Engineer: The target is a predicted Fe-Mo cluster-binding protein of the NifX family, from Eubacteriales: MDDGFKIAVASSDGVVINKHFGKSRVFRIYSVDEDERVHFEEVRHVTPVCEGGEHDEDRLDQNLQELSDCRYLLVARIGSEAYLRAEHYGIESYELPGLIDESIDRLIKFIKIQNLFTKKG

The starting binder is a nanobody: EVQLVESGGGLVQPGGSLRLSCTTSTSLSGLDLLGWYRQAPGKQRELVASIPGEVILKYADSMKGRFTISRDNARNTVFLEMNNLTTEDTAVYYCNAIKLISDDDLDVYWGQGTQVTVSS

Structure prediction before any mutation:
């Protein structure tokens, strides 16, 4: 890894990635350093985008701004609108439900593969 | 050496559906990234969808939920379900597999491609 980056994780219990982006009340922030070591940083609290079953565009932007220092967002599910809006904030979203540690490791491996593949291609 | 064989392409009318298949010569669990790319005439090859390992990792979502990637480990097969096709989806579709050899090296495998043509 040439520089460190942050990952926002939609988890209700700090063990598994189990939340739809729009229904999350908390995001858990992890950092990955230049040696690919993973550190838990903090929990950030938000008002869910889809509270009451309706989509609120102002709330979507507010929640993404809260996460704008993160390069990656790991969720159980994310809708197309939220996904595309996150890309405008520089956030790449991935649906990787399961154990947080395992999903972060899979993301890191995927990033490594993509970086190597881009250099060869 | 891993061999990839695509099938399922063809001619389809706008609004139609196709299911592409890619059969690999080795177990899917031994491959680190599986995916589909496409190349339309005069354009660069672009990612359609990918699955890292055994977990579905989706969404570079220019496809707006119309395309779904999946895998069948027992049959060593990766699928691309394509729905609500338009003429802009006309392209050669390539199966891709990647195996990470070391922190600095990987093997890349491509199929020969299967033509998808969307035309009225």
């Amino acid at each position: 890894m040439d520089d460190g980056f942050k990952i926002a994780v939609a988890s209700s219990d700090g063990v598994v990635i189990n939340k739809h982006f729009g229904k999350s009340r908390v995001f858990r922030i992890y950092s990955v350093d230049e040696d690919e070591r993973v550190h838990f940083e903090e929990v950030r609290h938000v008002t869910p985008v889809c509270e009451g079953g309706e989509h609120d565009e102002d709330r979507l932007d507010q929640n993404l701004q809260e996460l704008s220092d993160c390069r990656y967002l790991l969720v159980a599910r994310i809708g197309s609108e939220a996904y595309l809006r996150a890309e405008h904030y520089g956030i790449e979203s991935y649906e990787l439900p399961g154990l947080i540690d395992e999903s972060i490791d899979r993301l890191i491996k995927f990033i490594k593969i993509q970086n190597l593949f881009t250099k060869k291609g | 050496e891993v061999q990839l064989v695509e099938s399922g392409g063809g001619l389809v009318q706008p609004g139609g559906s196709l299911r592409l298949s890619c059969t690999t010569s080795t177990s899917l669990s031994g491959l680190d990234l599986l995916g589909w790319y496409r190349q339309a005439p005069g354009k660069q090859r672009e990612l359609v969808a990918s699955i890292p390992g055994e977990v579905i990792l989706k969404y570079a979502d220019s496809m707006k939920g119309r395309f779904t990637i999946s895998r069948d480990n027992a049959r060593n097969t990766v699928f691309l379900e394509m729905n609500n096709l338009t003429t802009e989806d006309t392209a050669v579709y390539y199966c891709n597999a990647i195996k990470l050899i070391s922190d600095d090296d990987l093997d890349v495998y491509w199929g020969q491609g299967t033509q998808v043509t969307v035309s009225s």

How does it sit?

Analyst: Mostly along a target helix. Binder Leu33, Tyr37, Pro52, Ile98, Leu100, Leu106, Val108 and Trp110 cover its hydrophobic face of Phe110, Ile113, Leu116 and Phe117. Binder Asp32, Asp103 and Asp105 pair with target Lys109, Lys112 and Lys120, while CDR2 reaches target Tyr83, Tyr94 and Leu96. Numbering is sequential along each chain, not an antibody scheme. All structures and binding effects here are predictions, and experiments might disagree.

Engineer: What does S50W in CDR2 do?

Analyst: It is predicted to be harmless, with no gain, so the start remains the running best. Serine only grazes target Phe110, whereas tryptophan rests against it and Gln114. The added contact brings no evident benefit.

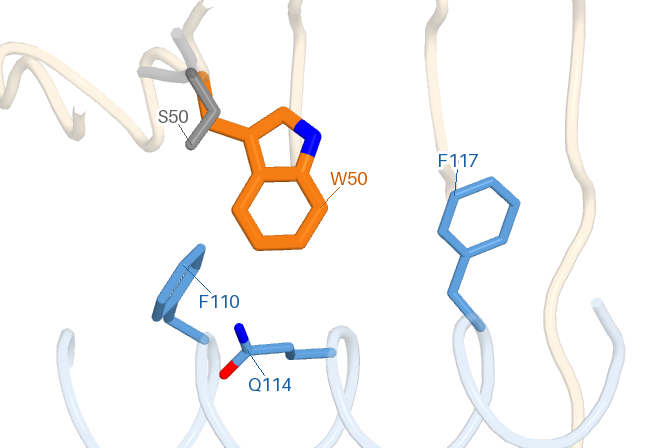
S50W beside target Phe110, Gln114 and Phe117, with the old side chain gray, the new one orange and the target's residues blue. Dashes in these pictures mark polar contacts in a single prediction; only those that persist from model to model count as bonds in the text.

Engineer: And L33F, S50R, L100R and L106Y together?

Analyst: A predicted loss. All three leucines lay against target Ile113 and its neighbors, and the mutant has no reliable placement. Larger side chains may crowd the helix, but no single substitution can be blamed.

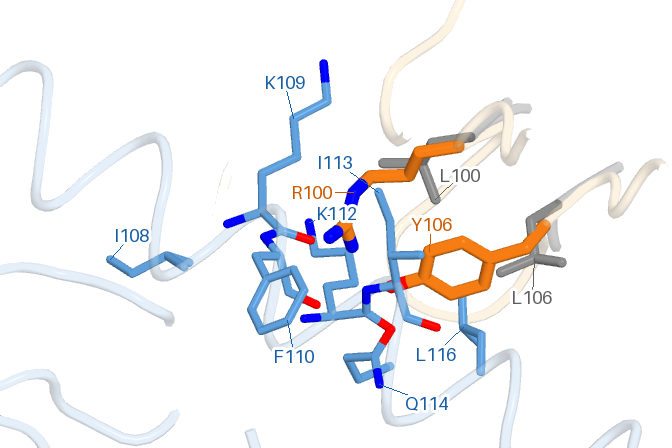
L106Y and L100R, overlaid on the earlier pose, near target Lys109, Lys112, Ile113 and Leu116.

Engineer: What about L57Y, K58V, Y59G and L106Y?

Analyst: They are expected to hurt badly. Binder Leu57 covered target Tyr94, Leu96 and Phe110, binder Tyr59 made a backbone hydrogen bond to target Tyr83, and binder Leu106 lay on the helix. With CDR2 and CDR3 both altered, the binding arrangement becomes uncertain.

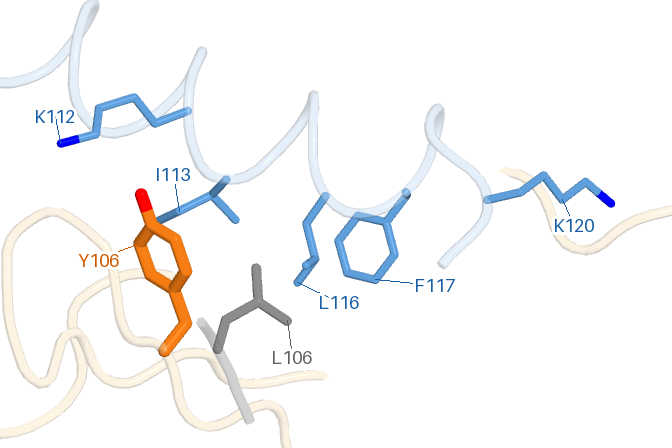
L106Y near target Ile113, Leu116, Phe117 and Lys120.

Engineer: How does V55A fare?

Analyst: The predicted effect is neutral, and it is not kept. Alanine largely gives up valine's contact with target Leu96 and Arg106, suggesting that this CDR2 contact contributes little here.

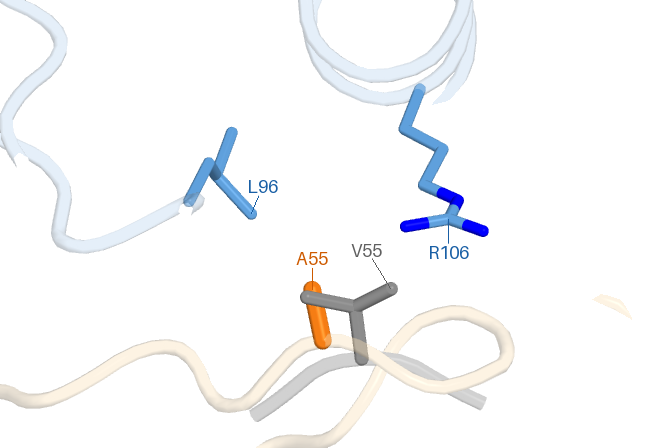
V55A beside target Leu96 and Arg106.

Engineer: D32A with S102F?

Analyst: That mutant is far inferior by the score and cannot be placed reliably. In CDR1, alanine removes the salt bridge to target Lys109. In CDR3, phenylalanine adds bulk where serine only brushed target Leu116. Either could be responsible.

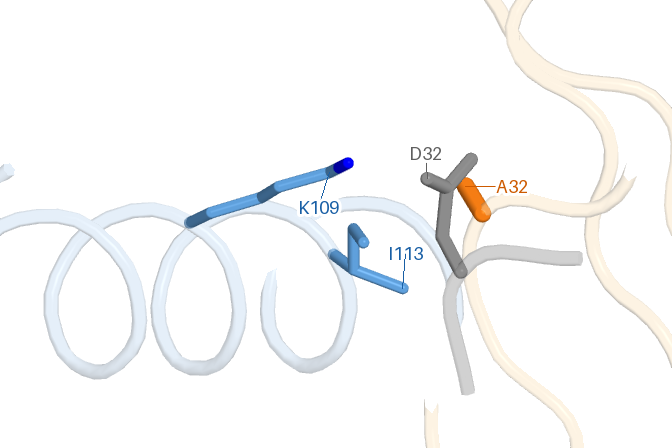
D32A beside target Lys109 and Ile113.

Engineer: What does L106W do alone?

Analyst: It brings a large predicted loss. Leucine fitted against target Ile113, Leu116 and Phe117, its backbone hydrogen-bonded to Lys120. With tryptophan, no dependable pose emerges. The site probably lacks room for a large ring, which also fits both mutants containing L106Y.

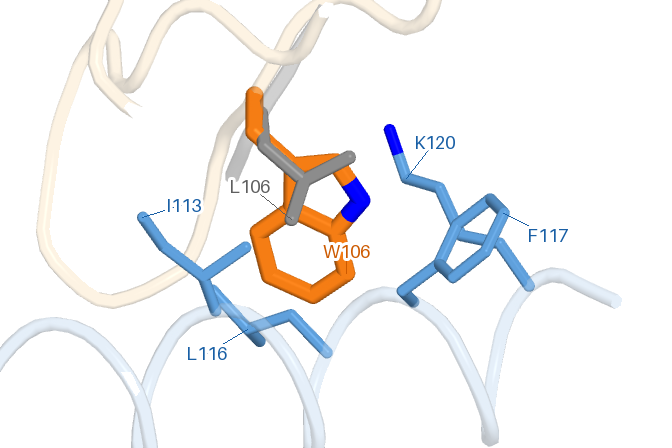
L106W, overlaid on the earlier pose, near target Ile113, Leu116, Phe117 and Lys120.

Engineer: And P52F with V55I, in CDR2?

Analyst: The pair is predicted to be helpful and gives the new running best. Proline contacted only target Phe110, while phenylalanine also reaches Arg106, Lys109 and Ile113. Isoleucine keeps valine's partners. The ring's wider coverage plausibly outweighs some packing lost elsewhere, though neither substitution is isolated.

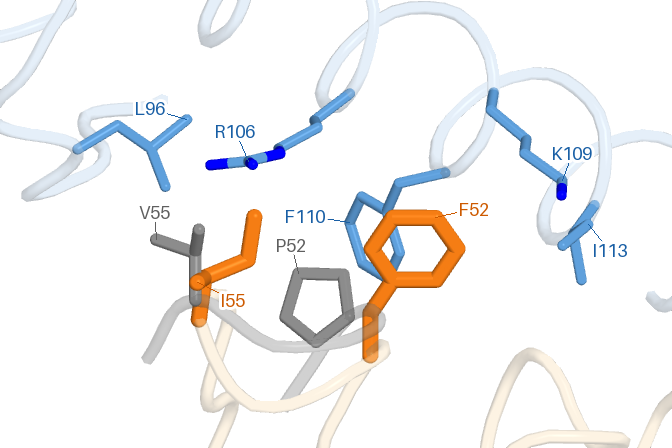
P52F and V55I among target Leu96, Arg106, Lys109, Phe110 and Ile113.

Engineer: On that design, what does L33R do?

Analyst: Its predicted effect is negative. This CDR1 leucine sat against target Phe110 and Ile113, whereas arginine merely skims Ile113, Gln114 and Phe117. A charged group seems poorly suited to that hydrophobic face.

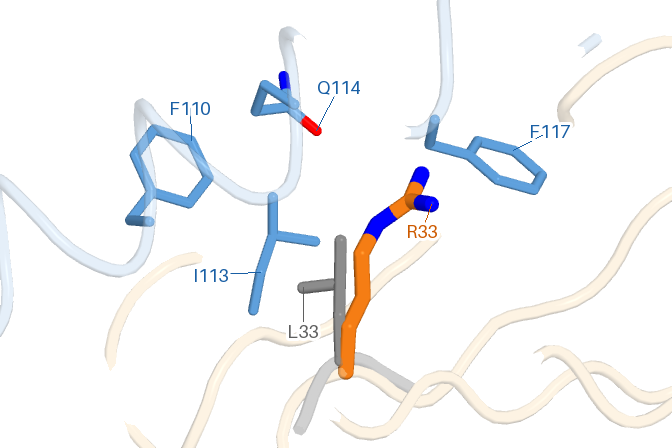
L33R near target Phe110, Ile113, Gln114 and Phe117.

Engineer: How about I56P, K58R, L100Y and D103T?

Analyst: Together they are expected to hurt. In the running best, binder Ile56 rather than Leu57 occupies the target patch of Tyr94, Leu96 and Phe110, and proline vacates it. Threonine loses the salt bridge to target Lys112, and tyrosine keeps only target Ile113. Arginine's new bonds to target Tyr83 and Glu87 apparently cannot compensate.

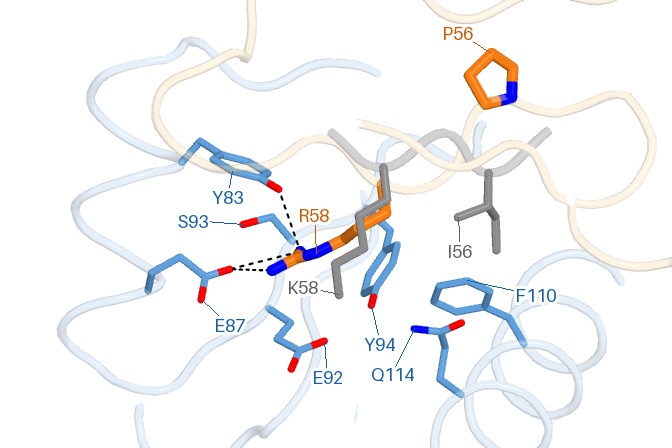
K58R and I56P near target Tyr83, Glu87, Tyr94 and Phe110.

Engineer: D32T, L33Y, I56V and D103W?

Analyst: They are predicted to be very harmful, leaving no trustworthy pose. The acidic partners of target Lys109 and Lys112 disappear, and two side chains that met target Phe110 change size. Their separate effects are unknown.

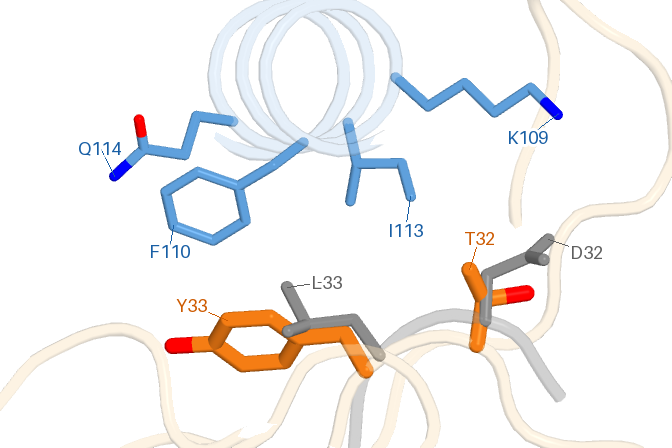
L33Y and D32T beside target Lys109, Phe110, Ile113 and Gln114.

Engineer: What about I56L, L57K, D104Y and L106V?

Analyst: A large predicted gain, and all four enter the running best. Binder Leu56 keeps target Tyr94, Leu96 and Phe110 and adds Arg106 and Leu107, perhaps because leucine branches farther from the backbone. Binder Lys58 gains a salt bridge to target Glu92, and binder Tyr59 regains its bond to target Tyr83. The new lysine and tyrosine hardly meet the target. Valine retains target Leu116 and the backbone bond to Lys120 but releases Ile113 and Phe117. A better CDR2 fit is plausible, though the credit belongs to the set.

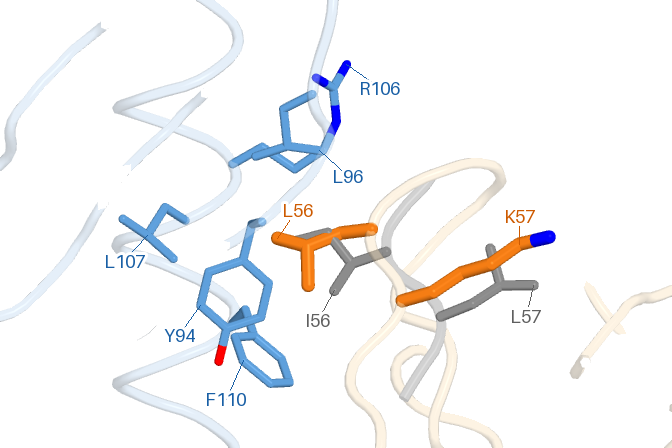
I56L and L57K near target Tyr94, Leu96, Arg106, Leu107 and Phe110.

Engineer: And K58G, Y59H, I98F and V106I?

Analyst: The predicted effect is strongly negative. Glycine gives up the bridge to target Glu92 and contact with Tyr94 and Phe110, and position 59 loses its backbone bond to target Tyr83. Both CDR3 substitutions add helix contacts, which either fail to compensate or bring some crowding of their own.

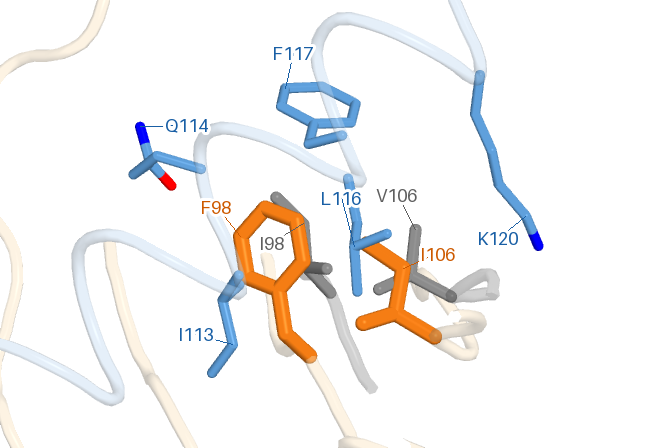
V106I and I98F beside target Ile113, Leu116, Phe117 and Lys120.

Engineer: What happens with L56I and K58R?

Analyst: The mutant is inferior by the score. Isoleucine no longer reaches target Arg106 and Leu107. Arginine keeps the positive charge but trades target Glu92 and Tyr94 for a hydrogen bond to Gln114. Both substitutions are conservative, so shape seems to matter at one or both positions.

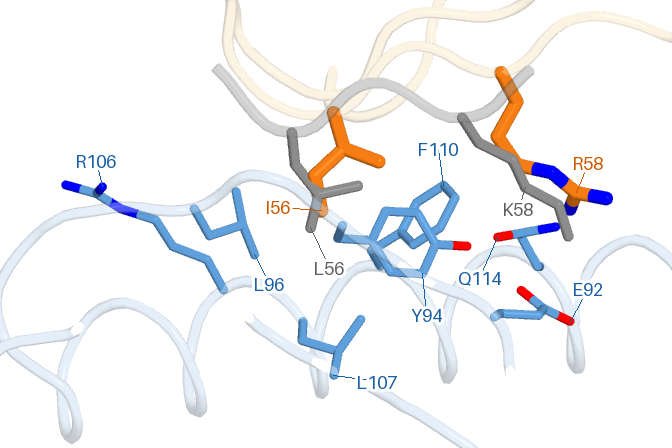
L56I and K58R among target Glu92, Tyr94, Arg106, Leu107, Phe110 and Gln114.

Engineer: And K58V alone?

Analyst: It is predicted to be harmful. Valine still lies against target Tyr94 and Phe110 but cannot pair with Glu92, and binder Ile55 and Leu56 lose contacts too. Lysine probably suits this site because it offers both a hydrocarbon stem and a charged tip.

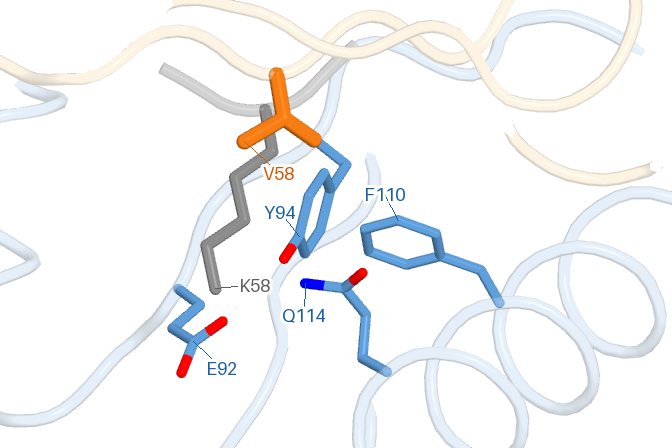
K58V beside target Glu92, Tyr94, Phe110 and Gln114.

Engineer: What does L100K in CDR3 do?

Analyst: It is expected to help, and joins the running best. Lysine keeps leucine's contact with target Ile113, yet it sits near the like charge of target Lys112, which loses its salt bridge to binder Asp103. The contacts do not explain this gain.

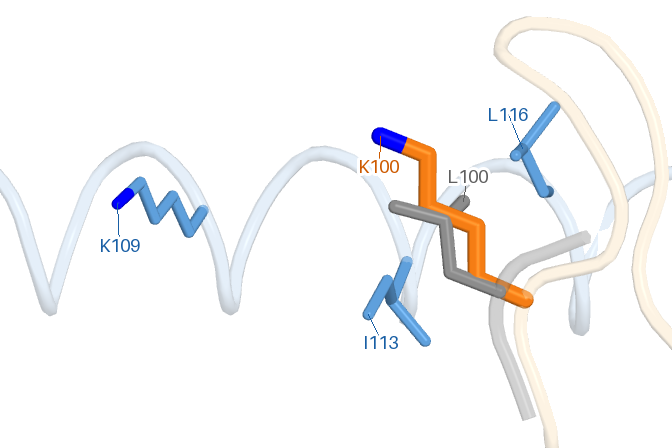
L100K near target Lys109, Ile113 and Leu116.

Engineer: K57L, Y59G, D103S and V106F?

Analyst: A large predicted loss, with no reliable placement. Binder Lys57 and Asp103 had little target contact. Glycine may loosen the backbone that bonded to target Tyr83, and phenylalanine puts another ring where valine met target Leu116. Both are suspects, but neither is isolated.

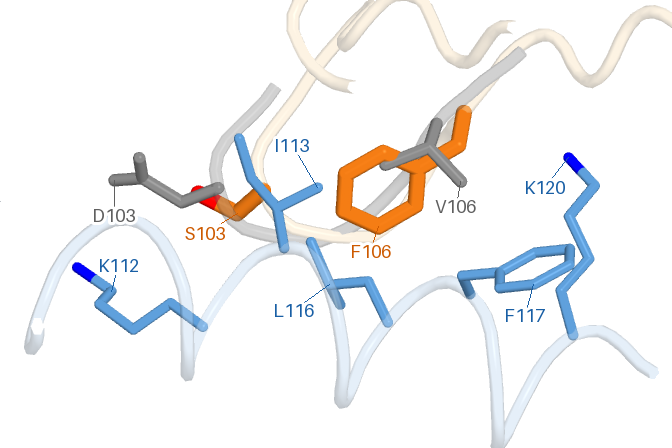
V106F and D103S, overlaid on the earlier pose, near target Lys112, Leu116, Phe117 and Lys120.

Engineer: How does Y104R fare?

Analyst: It is about level by the score, so tyrosine stays. Either side chain only brushes target Leu116, which suggests a tolerant CDR3 position at the rim.

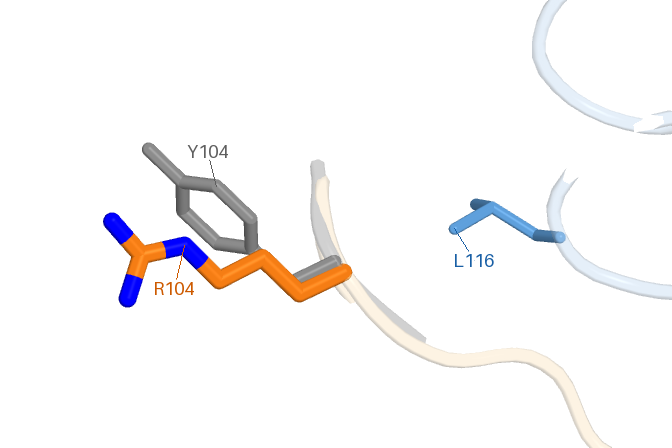
Y104R beside target Leu116.

Engineer: And L56D?

Analyst: It is expected to hurt greatly. Aspartate keeps target Leu96 and forms a salt bridge with Arg106, but abandons Tyr94, Leu107 and Phe110. The ion pair probably cannot repay the lost hydrophobic packing and the cost of shielding a charge from water.

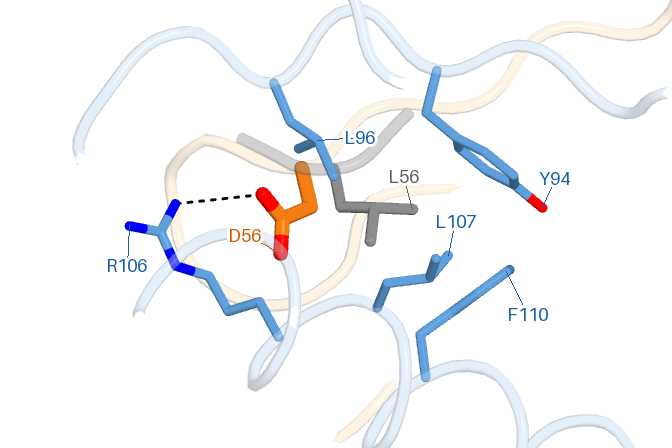
L56D among target Tyr94, Leu96, Arg106, Leu107 and Phe110.

Engineer: Which design is best overall?

Analyst: The one carrying P52F, V55I, I56L, L57K, L100K, D104Y and L106V. It is far superior to the start by the score, with a confidently predicted interface.

Its sequence is: EVQLVESGGGLVQPGGSLRLSCTTSTSLSGLDLLGWYRQAPGKQRELVASIFGEILKKYADSMKGRFTISRDNARNTVFLEMNNLTTEDTAVYYCNAIKKISDYDVDVYWGQGTQVTVSS

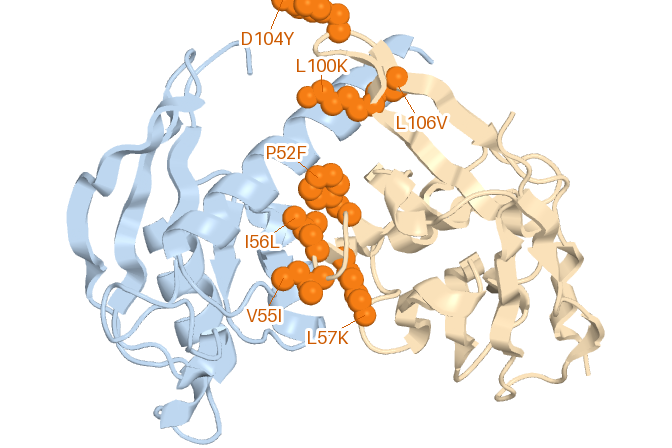
The final complex, with the target pale blue, the binder pale orange and side chains that differ from the start as orange spheres.

Engineer: What does this target want from a binder?

Analyst: The predictions favor close-fitting hydrophobic side chains on the target helix from Phe110 to Phe117 and on the adjoining Tyr94 and Leu96. In the binder's CDR2, that means leucine at 56 and phenylalanine at 52, which arrived with Ile55. Beside them, binder Lys58 pairs with target Glu92, and the backbone of binder Tyr59 bonds to target Tyr83.

Along the helix, they favor the binder's Leu33 and a modest aliphatic residue such as valine or leucine at 106. Lysine is preferred to leucine at 100, for unclear reasons. Binder Tyr37, Ile98, Val108 and Trp110 surround target Phe117, and binder Asp105 pairs with target Lys120, though none is varied alone.

They argue against a large ring at binder position 106, aspartate at 56, arginine at 33 and replacing Lys58. An extra contact or salt bridge does not ensure a predicted gain, especially when it costs hydrophobic packing.